# Side-chain substitutions in a minibinder for a CopC protein

The target is a CopC domain-containing protein from Pseudomonadota.

Target sequence: MKILHILAAAPVFLMSALPASAHTMIASSNIEEGAELAAAPEAFEFSFGKEVGLASLELETSEGEAIDLSFKRPQQMNEQFSVPLPALDTGSYVLKWRAVAKDGHVMQGEIDFTIAG

Starting binder sequence: SLNGKIMYYYHRYFEVMQEIKKLPPAEAAAKLRGFLNQWSGLIEEMKSRRLTQRQEELLKIHIEIEQELKEELARLIRAAQ

Modelled complex:
């Protein structure tokens, strides 16, 4: 009678790496990634948790149509910013931001959100 | 260094924009014109060099700020007349 040596193959867990898009460098915000809102807040209010120069903020529909914010670049570095928003129709939107840290790091990100209505 | 110069002018931009708010339009225009000349000189220096990716991103932002400075200068010149 032959004794078979069976090598137990350890199960290979294929860790599904969720795509870790670099989440926002934003430390806090009144519009979170993937938020569903009844209406646009009066302003987009956000913080980086450190002083940065806010270089730009843009708002688009998910189809890429620009929505004018009349954005004026803040003329002071701040940790916190408040940018007025227009009233928004029901739909999907993207906020796109760029900031520069005191040491010259350029940071950027996007926030997807929806107005449900 | 180029990085040092880029960041020096970026921080100076914030200071200058606050300083000119405290000046009469003619004086503000003269100060801003001098700063804009230096700013544009930096942009030309950056364009003449092979840049890192961070420097390319900063160049784009410096070009956008240059346009802002030109528009502000035009407003101040009109206000001084």
């Amino acid at each position: 009678m032959k004794i078979l040596h069976i090598l137990a193959a350890a199960p290979v867990f294929l860790m599904s790496a969720l795509p870790a898009s670099a989440h926002t460098m934003i430390a806090s915000s009144n519009i979170e990634e993937g938020a569903e809102l009844a209406a646009a807040p009066e302003a987009f209010e956000f913080s980086f948790g450190k002083e940065v120069g806010l270089a730009s903020l843009e708002l688009e529909t998910s189809e890429g149509e620009a929505i004018d914010l009349s954005f004026k670049r803040p003329q002071q570095m701040n940790e916190q910013f408040s940018v007025p928003l227009p009233a928004l129709d029901t739909g999907s939107y993207v906020l796109k931001w760029r900031a520069v840290a005191k040491d010259g790091h350029v940071m950027q990100g996007e926030i997807d959100f929806t107005i449900a209505g | 260094s180029l990085n040092g110069k880029i960041m020096y002018y970026y921080h100076r931009y914030f200071e200058v924009m606050q300083e000119i708010k405290k000046l009469p339009p003619a004086e503000a225009a003269a100060k801003l014109r001098g700063f804009l000349n230096q700013w544009s000189g930096l942009i030309e220096e950056m364009k003449s060099r092979r840049l890192t990716q961070r420097q390319e991103e900063l160049l784009k932002i410096h070009i956008e700020i240059e346009q802002e400075l030109k528009e502000e200068l035009a407003r101040l010149i009109r206000a001084a007349q």

All structures and binding effects described here are computed predictions, not measurements.

## Helices 1 and 3 against the target's strands and loops

Problem: I only have budget for variants that improve binding. Does I65V qualify?

Solution: It doesn't; predicted binding is about flat. On binder helix 3, the smaller valine rests against target R73 just as isoleucine does. The starting design remains the reference, the best design so far, on which each trial builds.

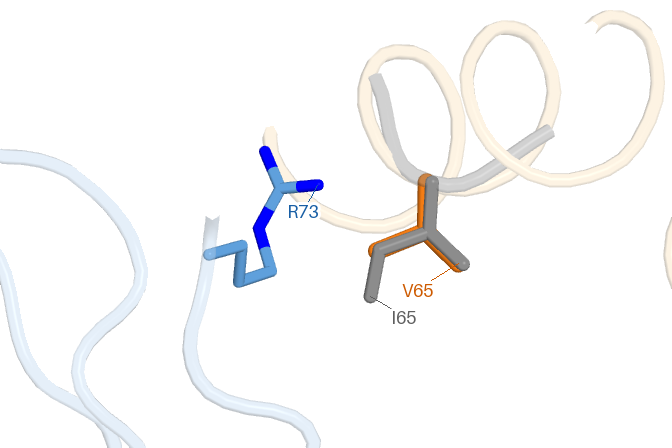
I65V beside target R73, with the old side chain gray, the new one orange and target residues blue. Here and below, any dashes link polar atoms that lie close in one sampled model; the text follows the consensus of the predictions, so the two can differ.

Problem: Is binding worse or better with M7H?

Solution: Far worse, the prediction says. On helix 1, histidine keeps methionine's contacts with target D103 and G104 and adds a hydrogen bond to the D103 backbone. The contacts alone don't explain the drop.

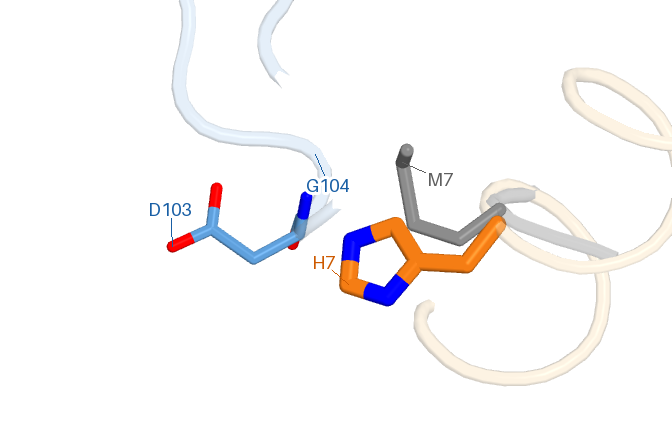
M7H near target D103 and G104, with the old binder overlaid on the new pose.

Problem: Would ordering E64K give me a better binder than I have now?

Solution: No, a far worse one is predicted. On helix 3, E64 forms salt bridges with target R73 and R98. Lysine loses both and puts a positive charge near R98, probably turning attraction into repulsion.

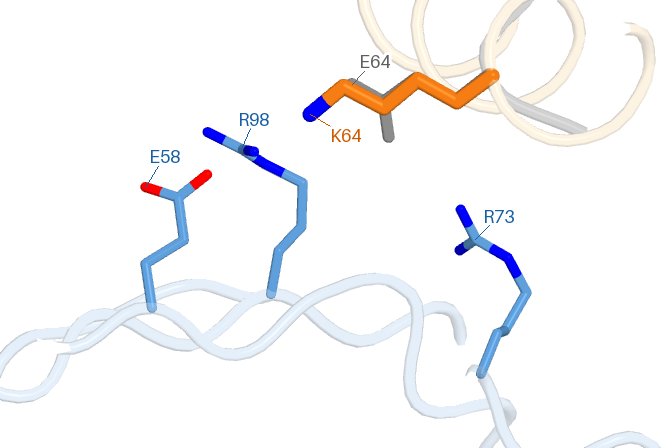
E64K with target E58, R73 and R98.

Problem: Does E57R+I61T qualify for my budget?

Solution: It doesn't; predicted binding goes down. Position 57 still touches target V106, while position 61 trades nonpolar contact with target A55 for a hydrogen bond to R98. Binder K60 also ends up against that like-charged arginine. Either helix 3 substitution could be responsible.

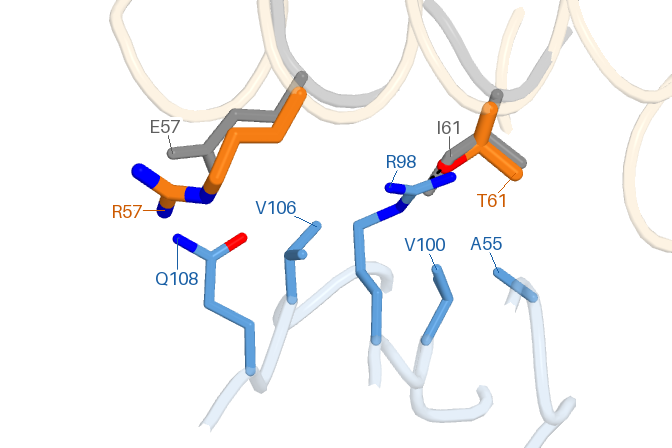
E57R+I61T with target A55, R98 and V106.

Problem: Is binding worse or better with M7F+L58F?

Solution: Far worse, as modelled. In the reference, M7 lies against target D103 and G104, and L58 against target V100 and V106. The rings may be too bulky, but the variant cannot be placed reliably, so the cause is uncertain.

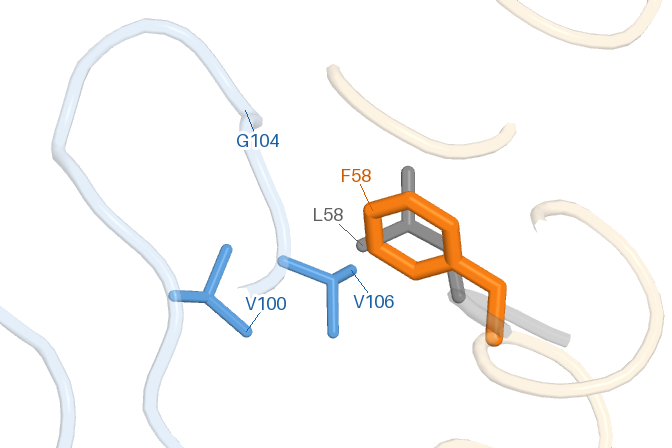
L58F with target V100, G104 and V106.

Problem: Would ordering N3M give me a better binder?

Solution: Yes, a better binder is predicted. On helix 1, N3 makes no consistent target contact, whereas methionine grazes target D103 and G104. Such light contact hardly explains the gain; methionine's greater preference for helices may contribute. N3M joins the reference.

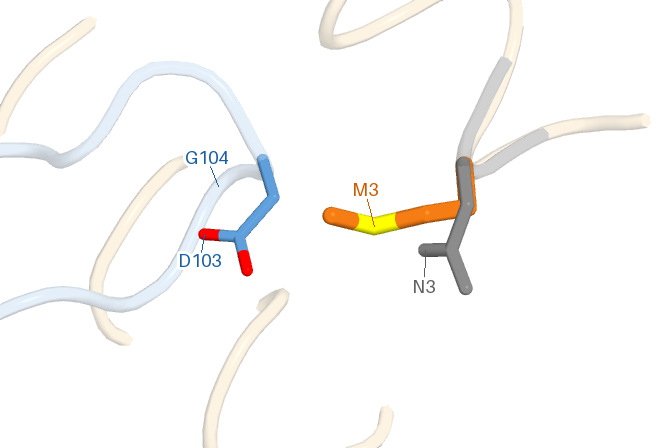
N3M with target D103 and G104.

## Around target R73, M77 and V106

Problem: I can only pay for improvements. Does E64I+E68F qualify?

Solution: It doesn't; predicted binding falls sharply, with no dependable bound structure. Both glutamates pair with target R73 in the reference, and E64 also with target R98. Nonpolar replacements cannot make those salt bridges, a likely cause.

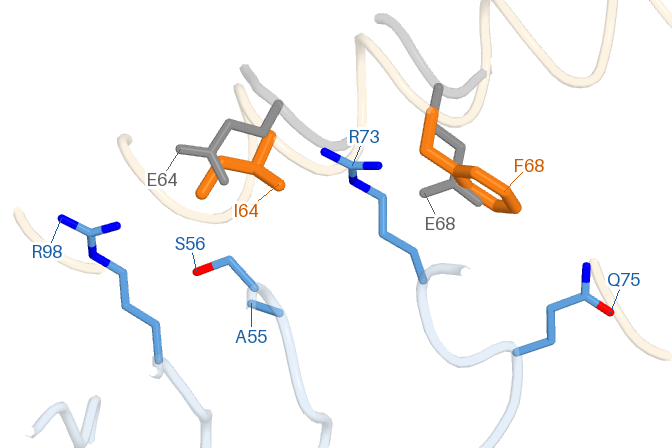
E64I+E68F in the region of target R73 and R98.

Problem: Is binding worse or better with F14K+I65L?

Solution: Far worse, by prediction. F14 normally covers target loop residues Q75, Q76 and M77, while I65 meets target R73. Lysine may be a poor replacement for that broad ring, but the variant's placement is uncertain and neither substitution is tested alone.

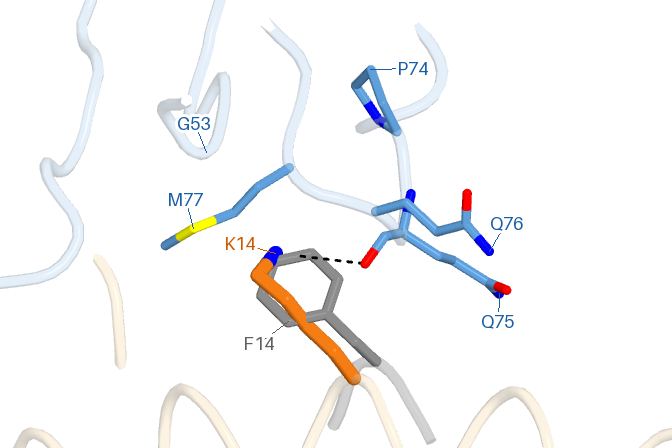
F14K with target Q75, Q76 and M77.

Problem: Would M3H+L58S be a better binder to order?

Solution: No, it is expected to be far worse. H3 only brushes target D103, and S58 only brushes V106, where leucine sits against both target V100 and V106. Lost hydrophobic packing is plausible, though this trial cannot separate the substitutions.

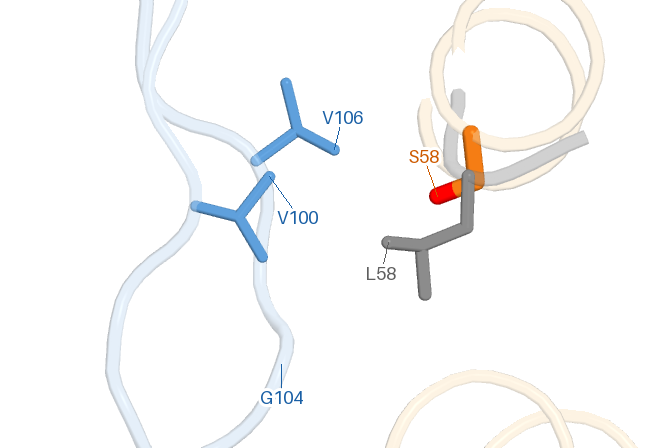
L58S with target V100, G104 and V106.

Problem: Does F14M+Q18F earn a place in my budget?

Solution: It doesn't; modelled binding is about level. Methionine keeps the contacts with target Q75, Q76 and M77, suggesting that position 14 needs no ring. F18 gives up glutamine's hydrogen bond to the target Q75 backbone. Elsewhere, binder H11 lets go of target K102, and binder L58 gains contact with target G104.

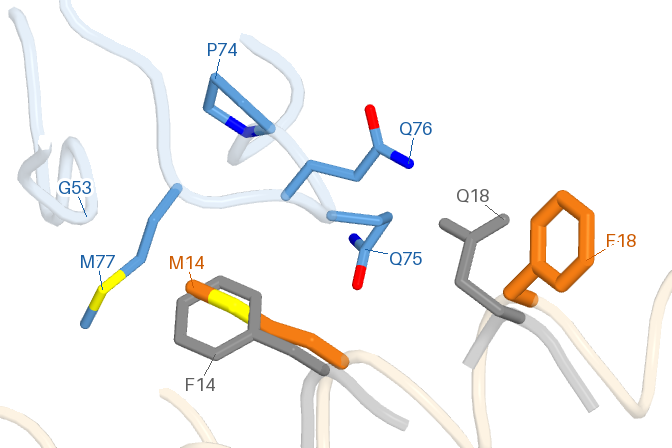
F14M+Q18F with target Q75, Q76 and M77.

Problem: Is binding worse or better with L58F+I61K?

Solution: Far worse in the prediction, which yields no trustworthy arrangement. Binder L58 and I61 cover a nonpolar patch formed by target A55, V100 and V106. Extra bulk, a buried charge or both could disrupt that fit.

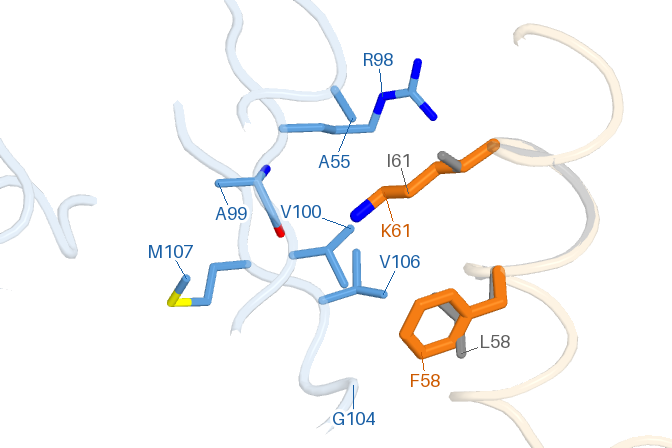
L58F+I61K overlaid on the reference pose, near target A55, V100 and V106.

Problem: Would ordering Y10E improve on what I have?

Solution: No, predicted binding is far worse. On helix 1, the tyrosine lies against target M77 and V100, greasy neighbours that probably accommodate a carboxylate poorly. The variant's own contacts cannot be assigned reliably.

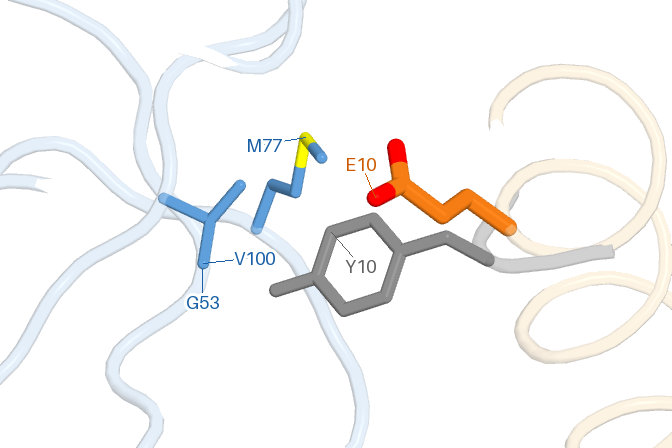
Y10E overlaid on the reference pose, with target G53, M77 and V100.

Problem: Does I65R qualify as an improvement worth buying?

Solution: It doesn't; computed binding drops steeply. Isoleucine leans on target R73, but arginine finds no stable partner, perhaps because like charges repel. Binder H11 also loses target M77, and binder L58 loses target V100.

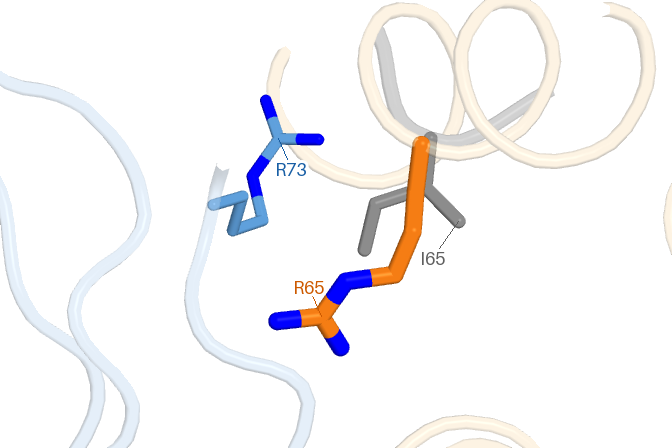
I65R beside target R73.

## The target's R73 to M77 loop and nearby strands

Problem: Is binding worse or better with Y13W+E68D?

Solution: Better, according to the prediction. On helix 1, Y13 only skims target R73, P74 and Q75, whereas the larger tryptophan settles against R73 and Q75. The shorter D68 keeps the salt bridge to target R73, while binder Q18 loses contact with target Q76. The added packing may explain the gain, but the credit belongs to the pair. Both join the reference.

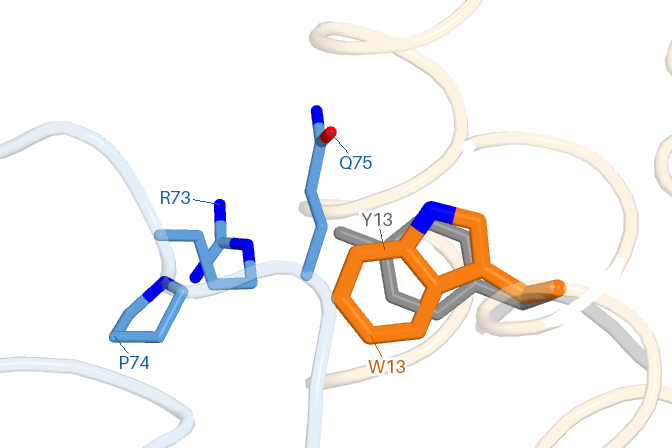
Y13W with target R73, P74 and Q75.

Problem: Would ordering E64Y give me a better binder?

Solution: No, a worse one is predicted. Tyrosine still touches target R73 but forfeits the salt bridges to R73 and R98. Like the earlier trials at this position, that suggests the negative charge matters.

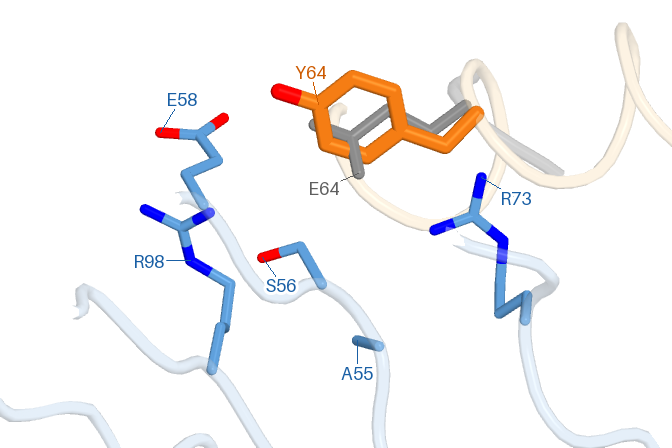
E64Y in the region of target R73 and R98.

Problem: With money only for gains, should I include W13R?

Solution: No; predicted binding goes down. Tryptophan's packing against target R73 and Q75 gives way to glancing contact with R73 and P74, and binder Y10 loses target M77. A broad, neutral ring probably suits the target's arginine better than another positive charge.

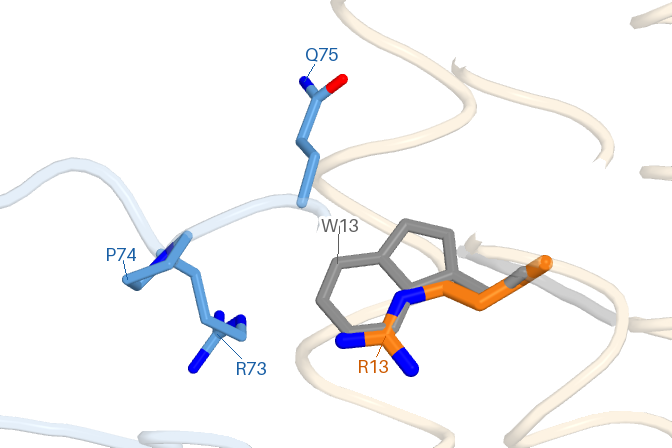
W13R with target R73, P74 and Q75.

Problem: Is binding worse or better with L58S alone?

Solution: Far worse, as computed. Leucine presses against target V106, while serine scarcely reaches V106 or G104, and binder R54 loses its contact with target G104. The substitution is thus harmful without M3H, probably because a small polar side chain cannot cover this nonpolar surface.

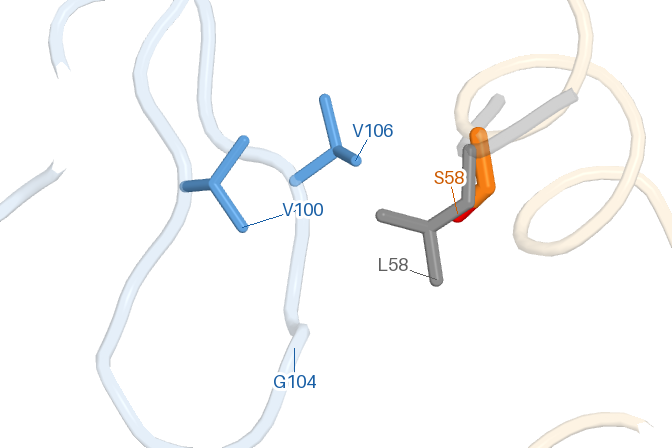
L58S beside target V100, G104 and V106.

Problem: Would ordering Q18H get me a better binder?

Solution: No, a roughly equivalent one is predicted. In this reference, glutamine only grazes target Q75, and histidine touches Q75 and Q76 just as lightly, so little seems to be at stake. The reference keeps Q18.

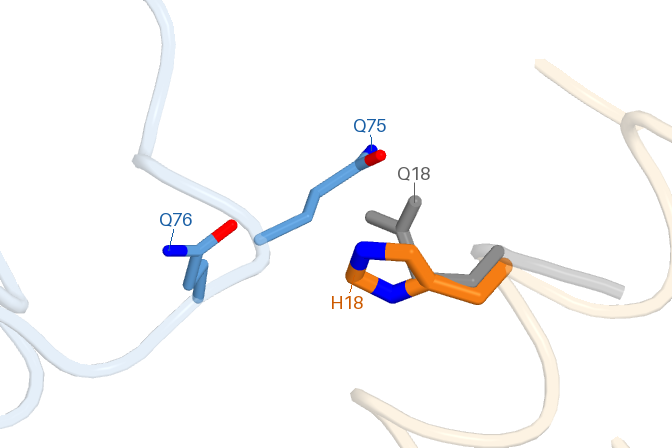
Q18H with target Q75 and Q76.

## The whole interface

The highest-ranked design in the series carries N3M+Y13W+E68D. Its interface is modelled with confidence, and it is predicted to bind far better than the starting design.

Final binder sequence: SLMGKIMYYYHRWFEVMQEIKKLPPAEAAAKLRGFLNQWSGLIEEMKSRRLTQRQEELLKIHIEIEQDLKEELARLIRAAQ

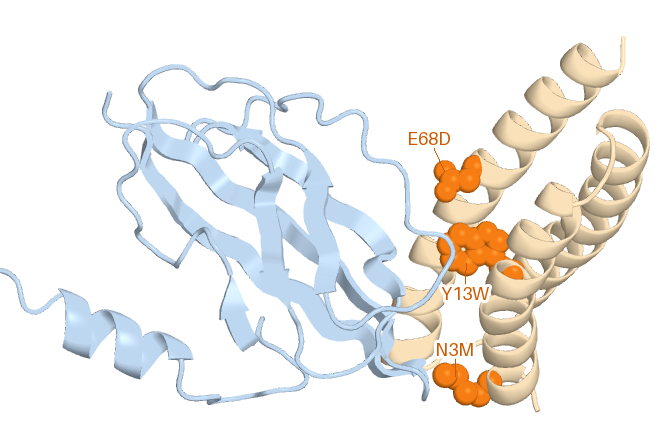
The final complex, with the target pale blue, the binder pale orange and side chains that differ from the start as orange spheres.

On binder helix 1, the predictions favor substantial, uncharged side chains: Y10 against target M77 and V100, W13 against target R73 and Q75, and F14 over target Q75 to M77. Methionine is tolerated at 14, at least alongside Q18F. It is also preferred at 3 and 7, near target G104, for reasons the contacts leave open. Position 18 appears permissive.

On helix 3, they favor acids facing the target's arginines: E64 between target R73 and R98, and an acid at 68 (aspartate in the best design) beside R73. They also favor aliphatic side chains, with L58 and I61 over the patch around target V106, and isoleucine or valine at 65 against target R73.

The predictions argue against positive charges near those arginines at binder positions 13, 64 and 65, an acid at 10, histidine at 7 and serine at 58. Phenylalanine at 58 and polar residues at 14 or 61 also look risky, though they appear only in paired substitutions.